A glutamate sits at the edge of a largely hydrophobic patch of helices and loop on the target, a TIGR04338 family metallohydrolase from Tsukamurella. The binder is a helical miniprotein of 63 residues. Every structure and binding outcome described here is computed rather than measured.

Target sequence: MTALARDVQRAAVYRAEEMVRGLFEHAGAGRTVDVLGVPLTLPPEARFASVDAVQAYADRVLGPRAVRVRARAGAAGAHYERGPGGPVVAVPAGRDGAWALRELVILHELAHHVVAEQGADGAAHGPSFTRAFVDLAAQVMGPEVGLALRIVYTESGVAVG

Starting binder: MTREEKIRELVKGNPELERGAERFLEIFKENREELIKEYGSEEGVFRMARVKFLIALEEAKRR

Structure prediction before any mutation:
């Protein structure tokens, strides 16, 4: 087993993505004050009610049987893994994990699959990953989402391949 | 530069976004505690505002 490449920008990637998800949380829903004063042009982000809904989404984005989506216990977010049965995206099924059943979180995991199929470098959140996620978000959600993700990565010191 | 000055400098030359920056600064002044609670810190509020203005600037360029 080759040693895995050091994942030096992992924390920065997750912080950047949290900020991106914040752009989609609607200010002004009666209790949140809009801090910008100029609305952004972003499409709505899908939210998923079930593991089956996530599976259908993954099949639409990557093609049928590209990854298997399964439930996981606990409050941890989604993750991508490759095991003896092939590529899997594990998603939380309980109330404590409902925050993770949203389009940007799922696309992050699908981007790991894209990188794995390309045979790219070993850093899980390296420049190959961030390139793949930016491109996938632009393709699936629209060019403005890819732009937002790239800007936030850059502002967070994250390298994009 | 102060956080306020950085926001103003960022949008300098774009009248619509200059007005947006002044509106943001007024909103922050009047809702400081609520916004800090929502975004975690004054730094968090300004970081989100900066990101929103950067996206708006890039969208204006792309047309």
């Amino acid at each position: 087993m080759t040693a895995l490449a050091r994942d030096v920008q992992r924390a920065a990637v997750y912080r950047a993505e949290e900020m991106v998800r914040g752009l989609f949380e609607h200010a002004g829903a009666g209790r949140t004050v809009d801090v910008l004063g100029v609305p952004l042009t972003l499409p709505p982000e899908a939210r998923f009610a079930s593991v089956d809904a996530v599976q259908a989404y993954a099949d639409r984005v990557l093609g049928p049987r590209a990854v298997r989506v399964r439930a996981r216990a606990g409050a941890a977010g989604a993750h991508y893994e490759r095991g003896p049965g092939g590529p899997v995206v594990a998603v939380p099924a309980g109330r404590d994990g409902a925050w993770a059943l949203r389009e940007l979180v799922i696309l992050h995991e699908l981007a790991h699959h894209v990188v794995a199929e390309q045979g790219a470098d070993g850093a899980a959140h390296g420049p190959s990953f961030t390139r793949a996620f930016v491109d996938l978000a632009a393709q699936v959600m629209g060019p403005e989402v890819g732009l937002a993700l790239r800007i936030v990565y850059t502002e967070s010191g994250v390298a994009v391949g | 530069m102060t956080r306020e000055e950085k926001i103003r400098e960022l949008v300098k030359g774009n009248p619509e976004l200059e007005r947006g920056a002044e509106r943001f600064l007024e909103i922050f002044k009047e809702n400081r505690e609520e916004l800090i609670k929502e975004y975690g810190s004054e730094e968090g509020v300004f970081r989100m505002a900066r990101v929103k203005f950067l996206i708006a600037l890039e969208e204006a360029k792309r047309r």

Swaps are always in the binder, and the residues they contact belong to the target. Each variant is compared with the incumbent, the best design so far.

## L17Y+F24I

On binder helix 2, L17 rests on the target's V38 and F24 on its V35. Is L17Y+F24I an upgrade over the starting design?

No, it is a large predicted downgrade, with no reliable placement on the target. Reshaping both hydrophobic side chains may spoil the fit to the loop, but neither swap can be singled out.

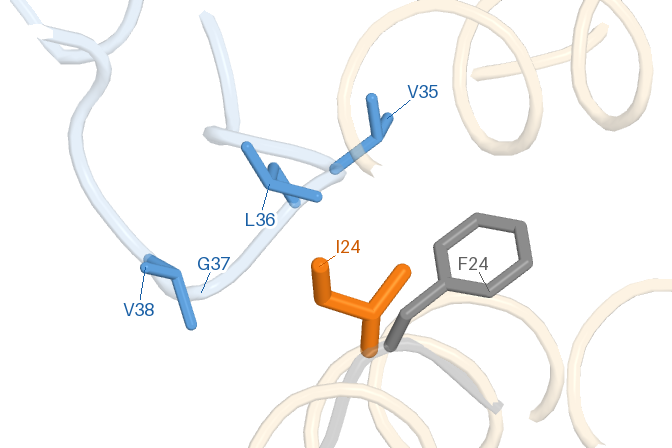
F24I (old side chain gray, new orange) is laid onto the earlier pose beside target residues V35, L36, G37 and V38 (blue). Dashes in these pictures mark polar contacts in a single prediction; the text counts only contacts that most of the models share.

## E38I+E59D

Binder E38 has no steady partner, while E59 grazes the target's T41, E144 and L147. Should E38I+E59D go into the affinity-maturation round?

No, it seems to undermine predicted binding severely. No dependable pose emerges, and such faint original contacts do not explain why.

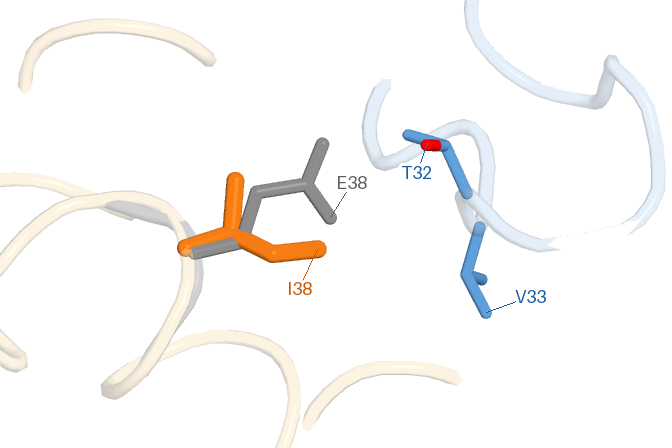
E38I is laid onto the earlier pose near target T32 and V33.

## E34L+R50G

Binder E34 brushes the target's V33, and R50 on helix 3 forms a salt bridge with its E155. What word describes the binding consequence of E34L+R50G?

Decline, predicted to be steep, with the pose left uncertain. Glycine cannot pair with E155 and tends to loosen helices, though E34L may share the blame.

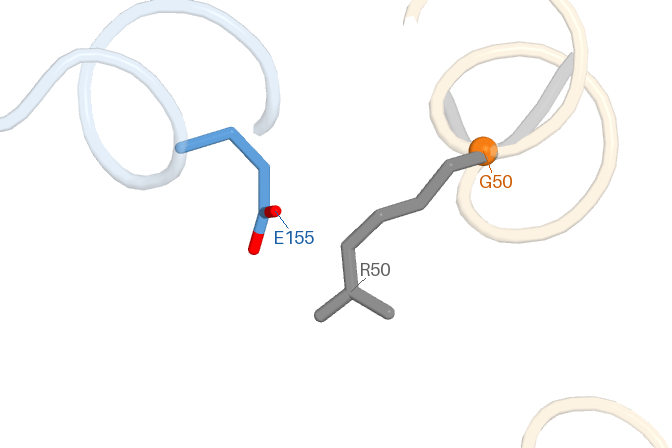
R50G is laid onto the earlier pose beside target E155.

## G20N+R62M

Binder G20 lightly touches the target's L36 and V38, and R62 just reaches L147. Is G20N+R62M an upgrade?

Yes, it is a predicted upgrade and becomes the incumbent. N20 skims G37 and P39, while M62 skims P143 and L147. Methionine may suit that nonpolar edge better than arginine, but the contacts are faint and the credit stays shared.

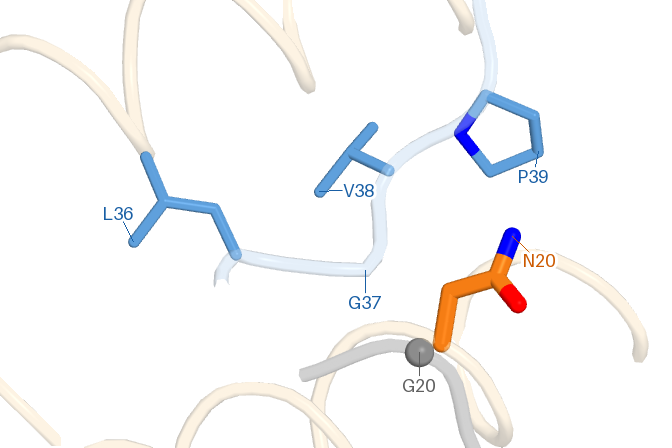
G20N is shown with target L36, G37, V38 and P39.

## E38L+K52R

Binder E38 now hydrogen-bonds to the target's T32, and K52 lies among L23, L36, V38 and L40. Should E38L+K52R go into the maturation round?

No, modelled binding suffers badly, and no trustworthy pose remains. Leucine cannot keep the hydrogen bond, and arginine's broad tip may fit poorly where lysine lies. Either could be responsible.

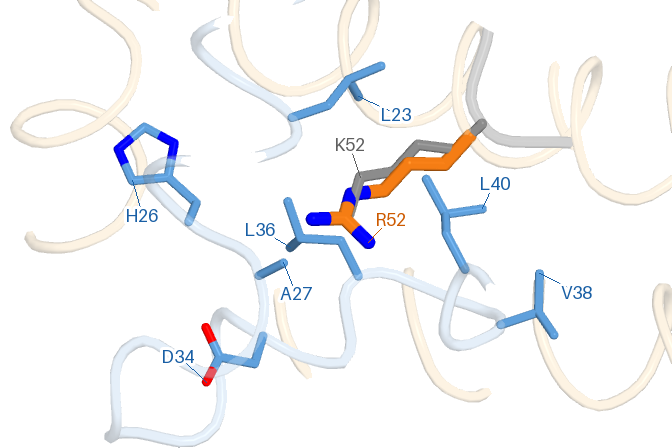
K52R is shown with target L23, L36, V38 and L40.

## Y39K+R47A

Binder Y39 leans on the target's T32, and R47 on its M19. What does Y39K+R47A do to binding?

Decline, and a large one in the prediction. The binder finds no settled position, perhaps because the pair removes both an aromatic ring and a long side chain covering M19.

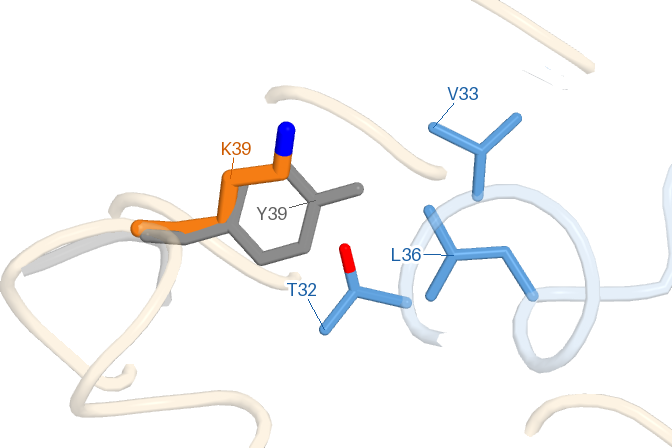
Y39K is laid onto the earlier pose near target T32, V33 and L36.

## E59M

Binder E59, on helix 3, sits against the target's T41. Is E59M an upgrade over the incumbent?

Yes, it is a predicted upgrade and is carried forward. M59 lies against E144, so removing a negative charge near that glutamate probably helps. Elsewhere, binder M62 settles onto P143, and binder K52 trades its L36 contact for a salt bridge with D34.

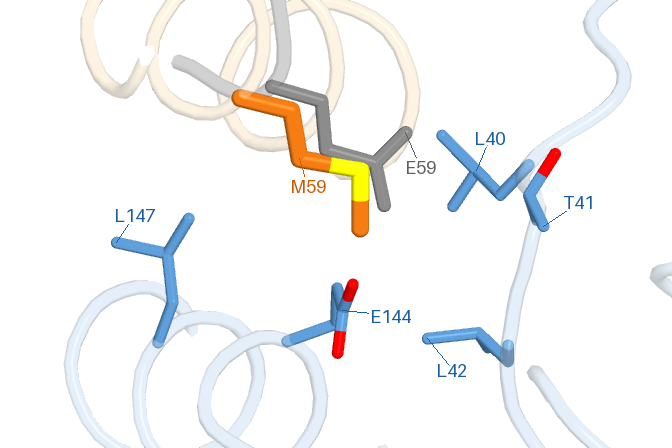
E59M is shown with target L40, T41, E144 and L147.

## I55Y

Binder I55 nestles among the target's L40, A148 and I151. Should I55Y go into the maturation round?

No, it is predicted to undermine binding heavily. Tyrosine keeps those partners, adds E144 and L147, and hydrogen-bonds to the T41 backbone. However, binder L35, Y39 and M48 all lose the target's L36. The larger ring may shift the binder, at a cost its new contacts cannot repay.

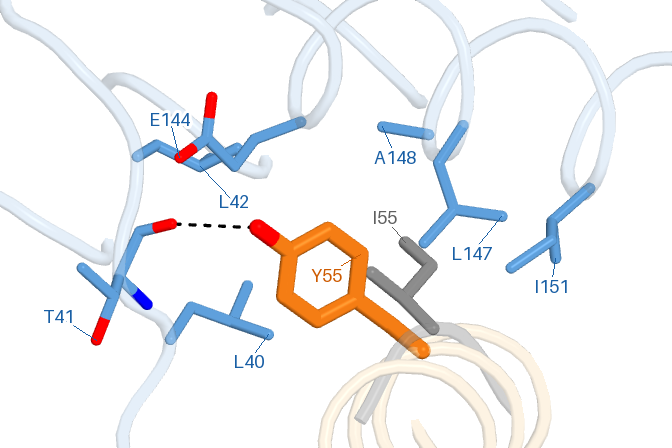
I55Y is shown with target L40, T41, E144, L147, A148 and I151.

## Y39D+M48I

Binder Y39 and M48 both touch the target's L36, and M48 also reaches M19. Which word sums up Y39D+M48I?

Decline, computed to be severe, with no convincing pose. Aspartate brings charge to a hydrophobic contact, and branched isoleucine may lack methionine's reach. Their effects cannot be separated.

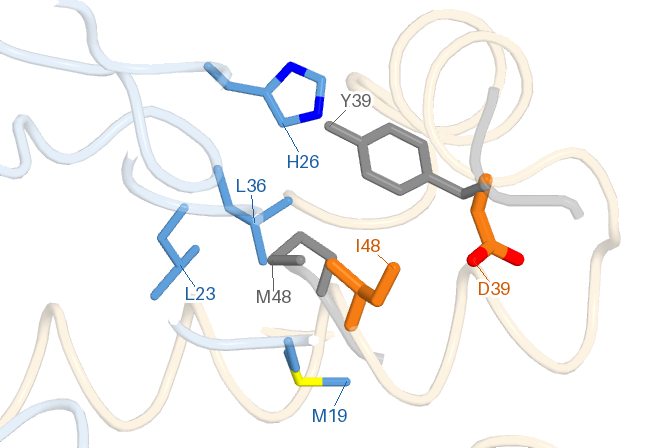
Y39D+M48I is shown with target M19, L23, H26 and L36.

## F53Y

Binder F53 rests on the target's V38. Is F53Y an upgrade?

No, it is a large predicted downgrade. Y53 still meets V38, while binder L35 loses L36, K52 regains it, and E38 pairs with the target's R31. The added hydroxyl may be unwelcome in nonpolar surroundings, though the contacts hardly explain so large a drop.

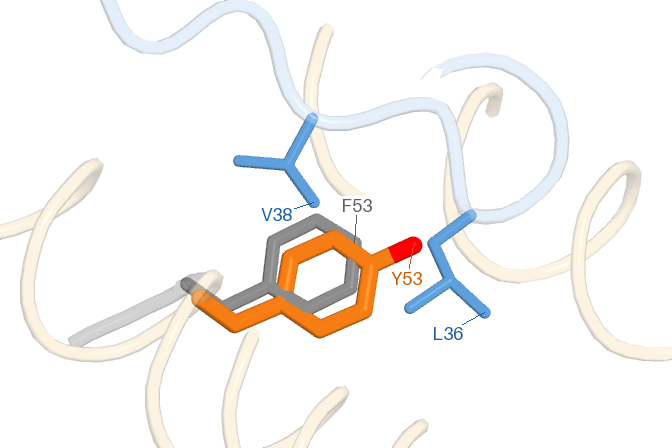
F53Y is shown with target L36 and V38.

## R23M+R47N

Binder R23 lies against the target's G37, while R47 covers M19 and hydrogen-bonds to S156. Should R23M+R47N go into the maturation round?

No, it seems to weaken predicted binding. M23 keeps G37, but N47 only grazes M19 and loses the hydrogen bond. The shorter side chain at 47 is a plausible cause, though it is not tested alone.

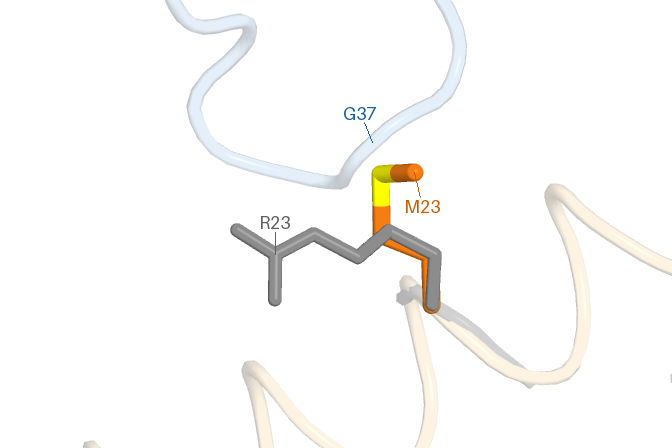
R23M is shown with target G37.

## V51R+M59F

Binder V51 sits against the target's M19 and E155, and M59 against E144. What is the consequence of V51R+M59F?

Decline, predicted to be sharp, leaving no credible pose. Despite the nearby glutamate, arginine may be too large for valine's place, and a rigid ring at 59 could add to the trouble.

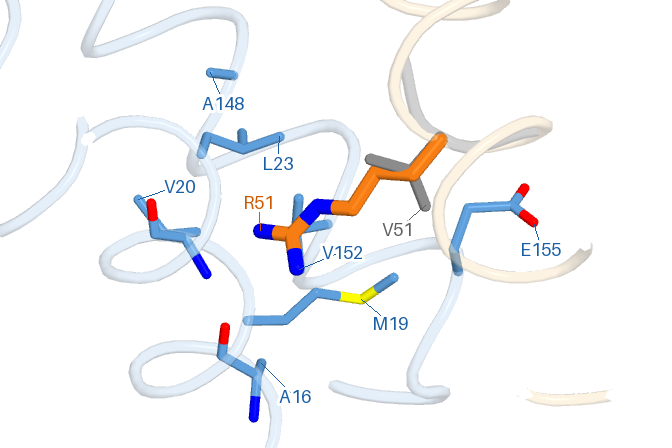
V51R is laid onto the earlier pose among target M19, L23, V152 and E155.

## R23K+F53M

Binder R23 contacts the target's G37, and F53 its V38. Is R23K+F53M an upgrade over the incumbent?

Yes, it is a predicted upgrade, and both swaps are kept. K23 moves to T32, and M53 stays on V38. Binder I27 gains T32 and V33, and K52 gains a hydrogen bond to the V35 backbone. The K52 salt bridge to D34 and the R47 bond to S156 are lost. Together, the slimmer side chains may let the target's loop sit more snugly.

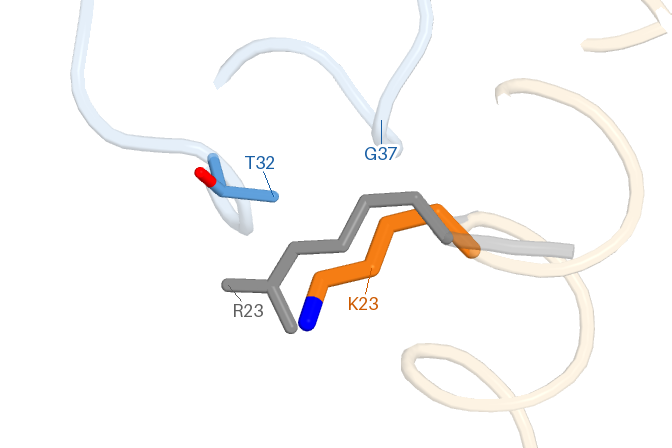
R23K is shown with target T32 and G37.

## K52L

Binder K52 lies along the target's L23, V38 and L40 and hydrogen-bonds to the backbone of V35 and V38. Should K52L go into the maturation round?

No, it is expected to undermine binding greatly. L52 touches V35, L36 and V38, but the hydrogen bonds vanish, and binder K23 and I27 lose T32. Lysine probably works by pairing a greasy stem with an amino tip that holds the loop's backbone, something leucine cannot do.

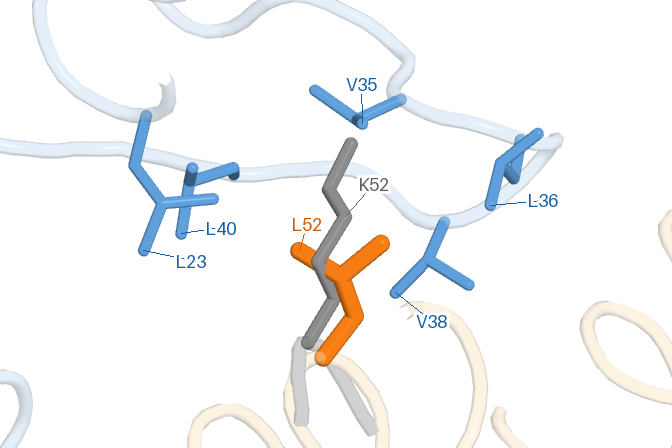
K52L is shown with target L23, V35, L36, V38 and L40.

## I27Y+A56L

Binder I27 fits against the target's T32, V33 and L36, while A56 hardly reaches L40. What verdict describes I27Y+A56L?

Decline, a large one as modelled. L56 gains firmer contact with L40, but Y27 exchanges isoleucine's partners for V35, and binder K52 loses its bond to the V35 backbone. Extra bulk at either position may displace the loop.

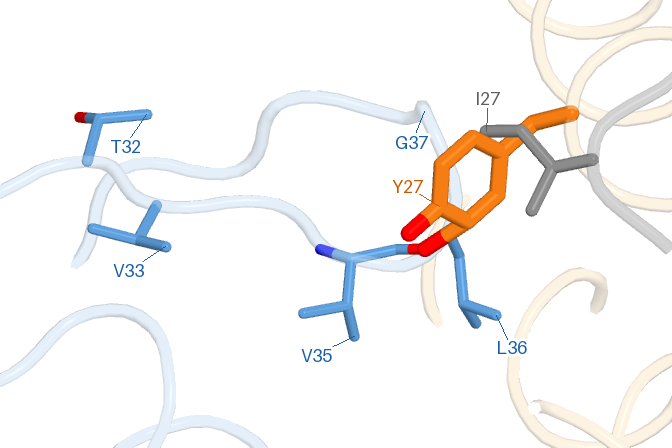
I27Y is shown with target T32, V33, V35 and L36.

## I27R+K52W

Binder I27 meets the target's T32, V33 and L36, and K52 lies on L23, V38 and L40 while bonding to the loop's backbone. Is I27R+K52W an upgrade?

No, it is a large predicted downgrade. R27 only brushes the loop from D34 to G37. W52 keeps lysine's hydrophobic partners and adds V35, but lacks the backbone bonds. That loss echoes K52L, although I27R may also contribute.

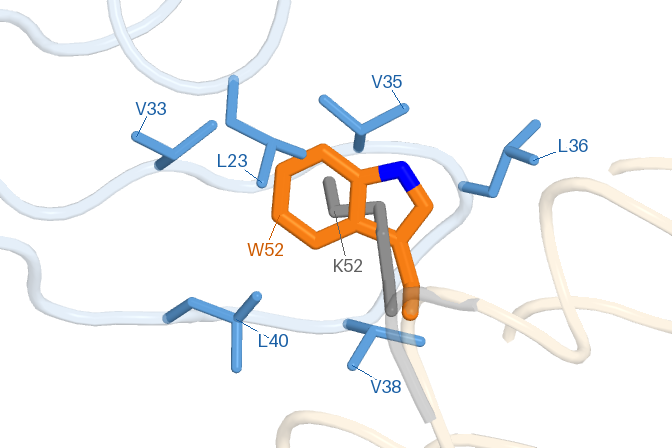
K52W is shown with target L23, V35, L36, V38 and L40.

## What the target wants

The best design overall carries G20N+R23K+F53M+E59M+R62M. It is predicted to bind far better than the start, with a confidently modelled interface.

Final binder: MTREEKIRELVKGNPELERNAEKFLEIFKENREELIKEYGSEEGVFRMARVKMLIALEMAKMR

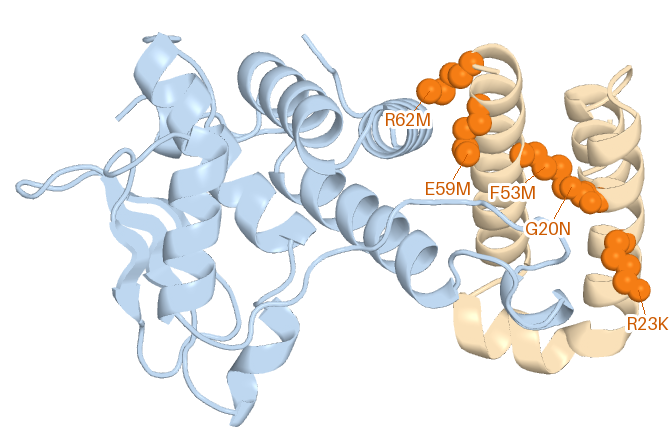
The final complex shows the target in pale blue and the binder in pale orange, with side chains changed from the start as orange spheres.

The predictions favor an interface carried by binder helix 3. Compact hydrophobic V51 and I55 sit on the target's M19 and on L40, A148 and I151, with L54 alongside. Long side chains at 47 and 48 cover M19, and R50 pairs with the target's E155. Lysine is favored at 52, where it combines hydrophobic contact with hydrogen bonds to the loop's backbone. On binder helix 2, F24, I27, L35 and Y39 give the target's L36 nonpolar company.

Methionine is favored over glutamate at binder position 59, near the target's E144. Methionines at 53 and 62, N20 and K23 also feature, though each helps only as part of a pair. The clearest things to avoid are tyrosine at 53 or 55 and leucine at 52. Paired swaps also caution against shortening 47 or 50, or placing charge at 27, 39 or 51. In these models, extra contacts are no gain if they disturb the binder's hold on the loop.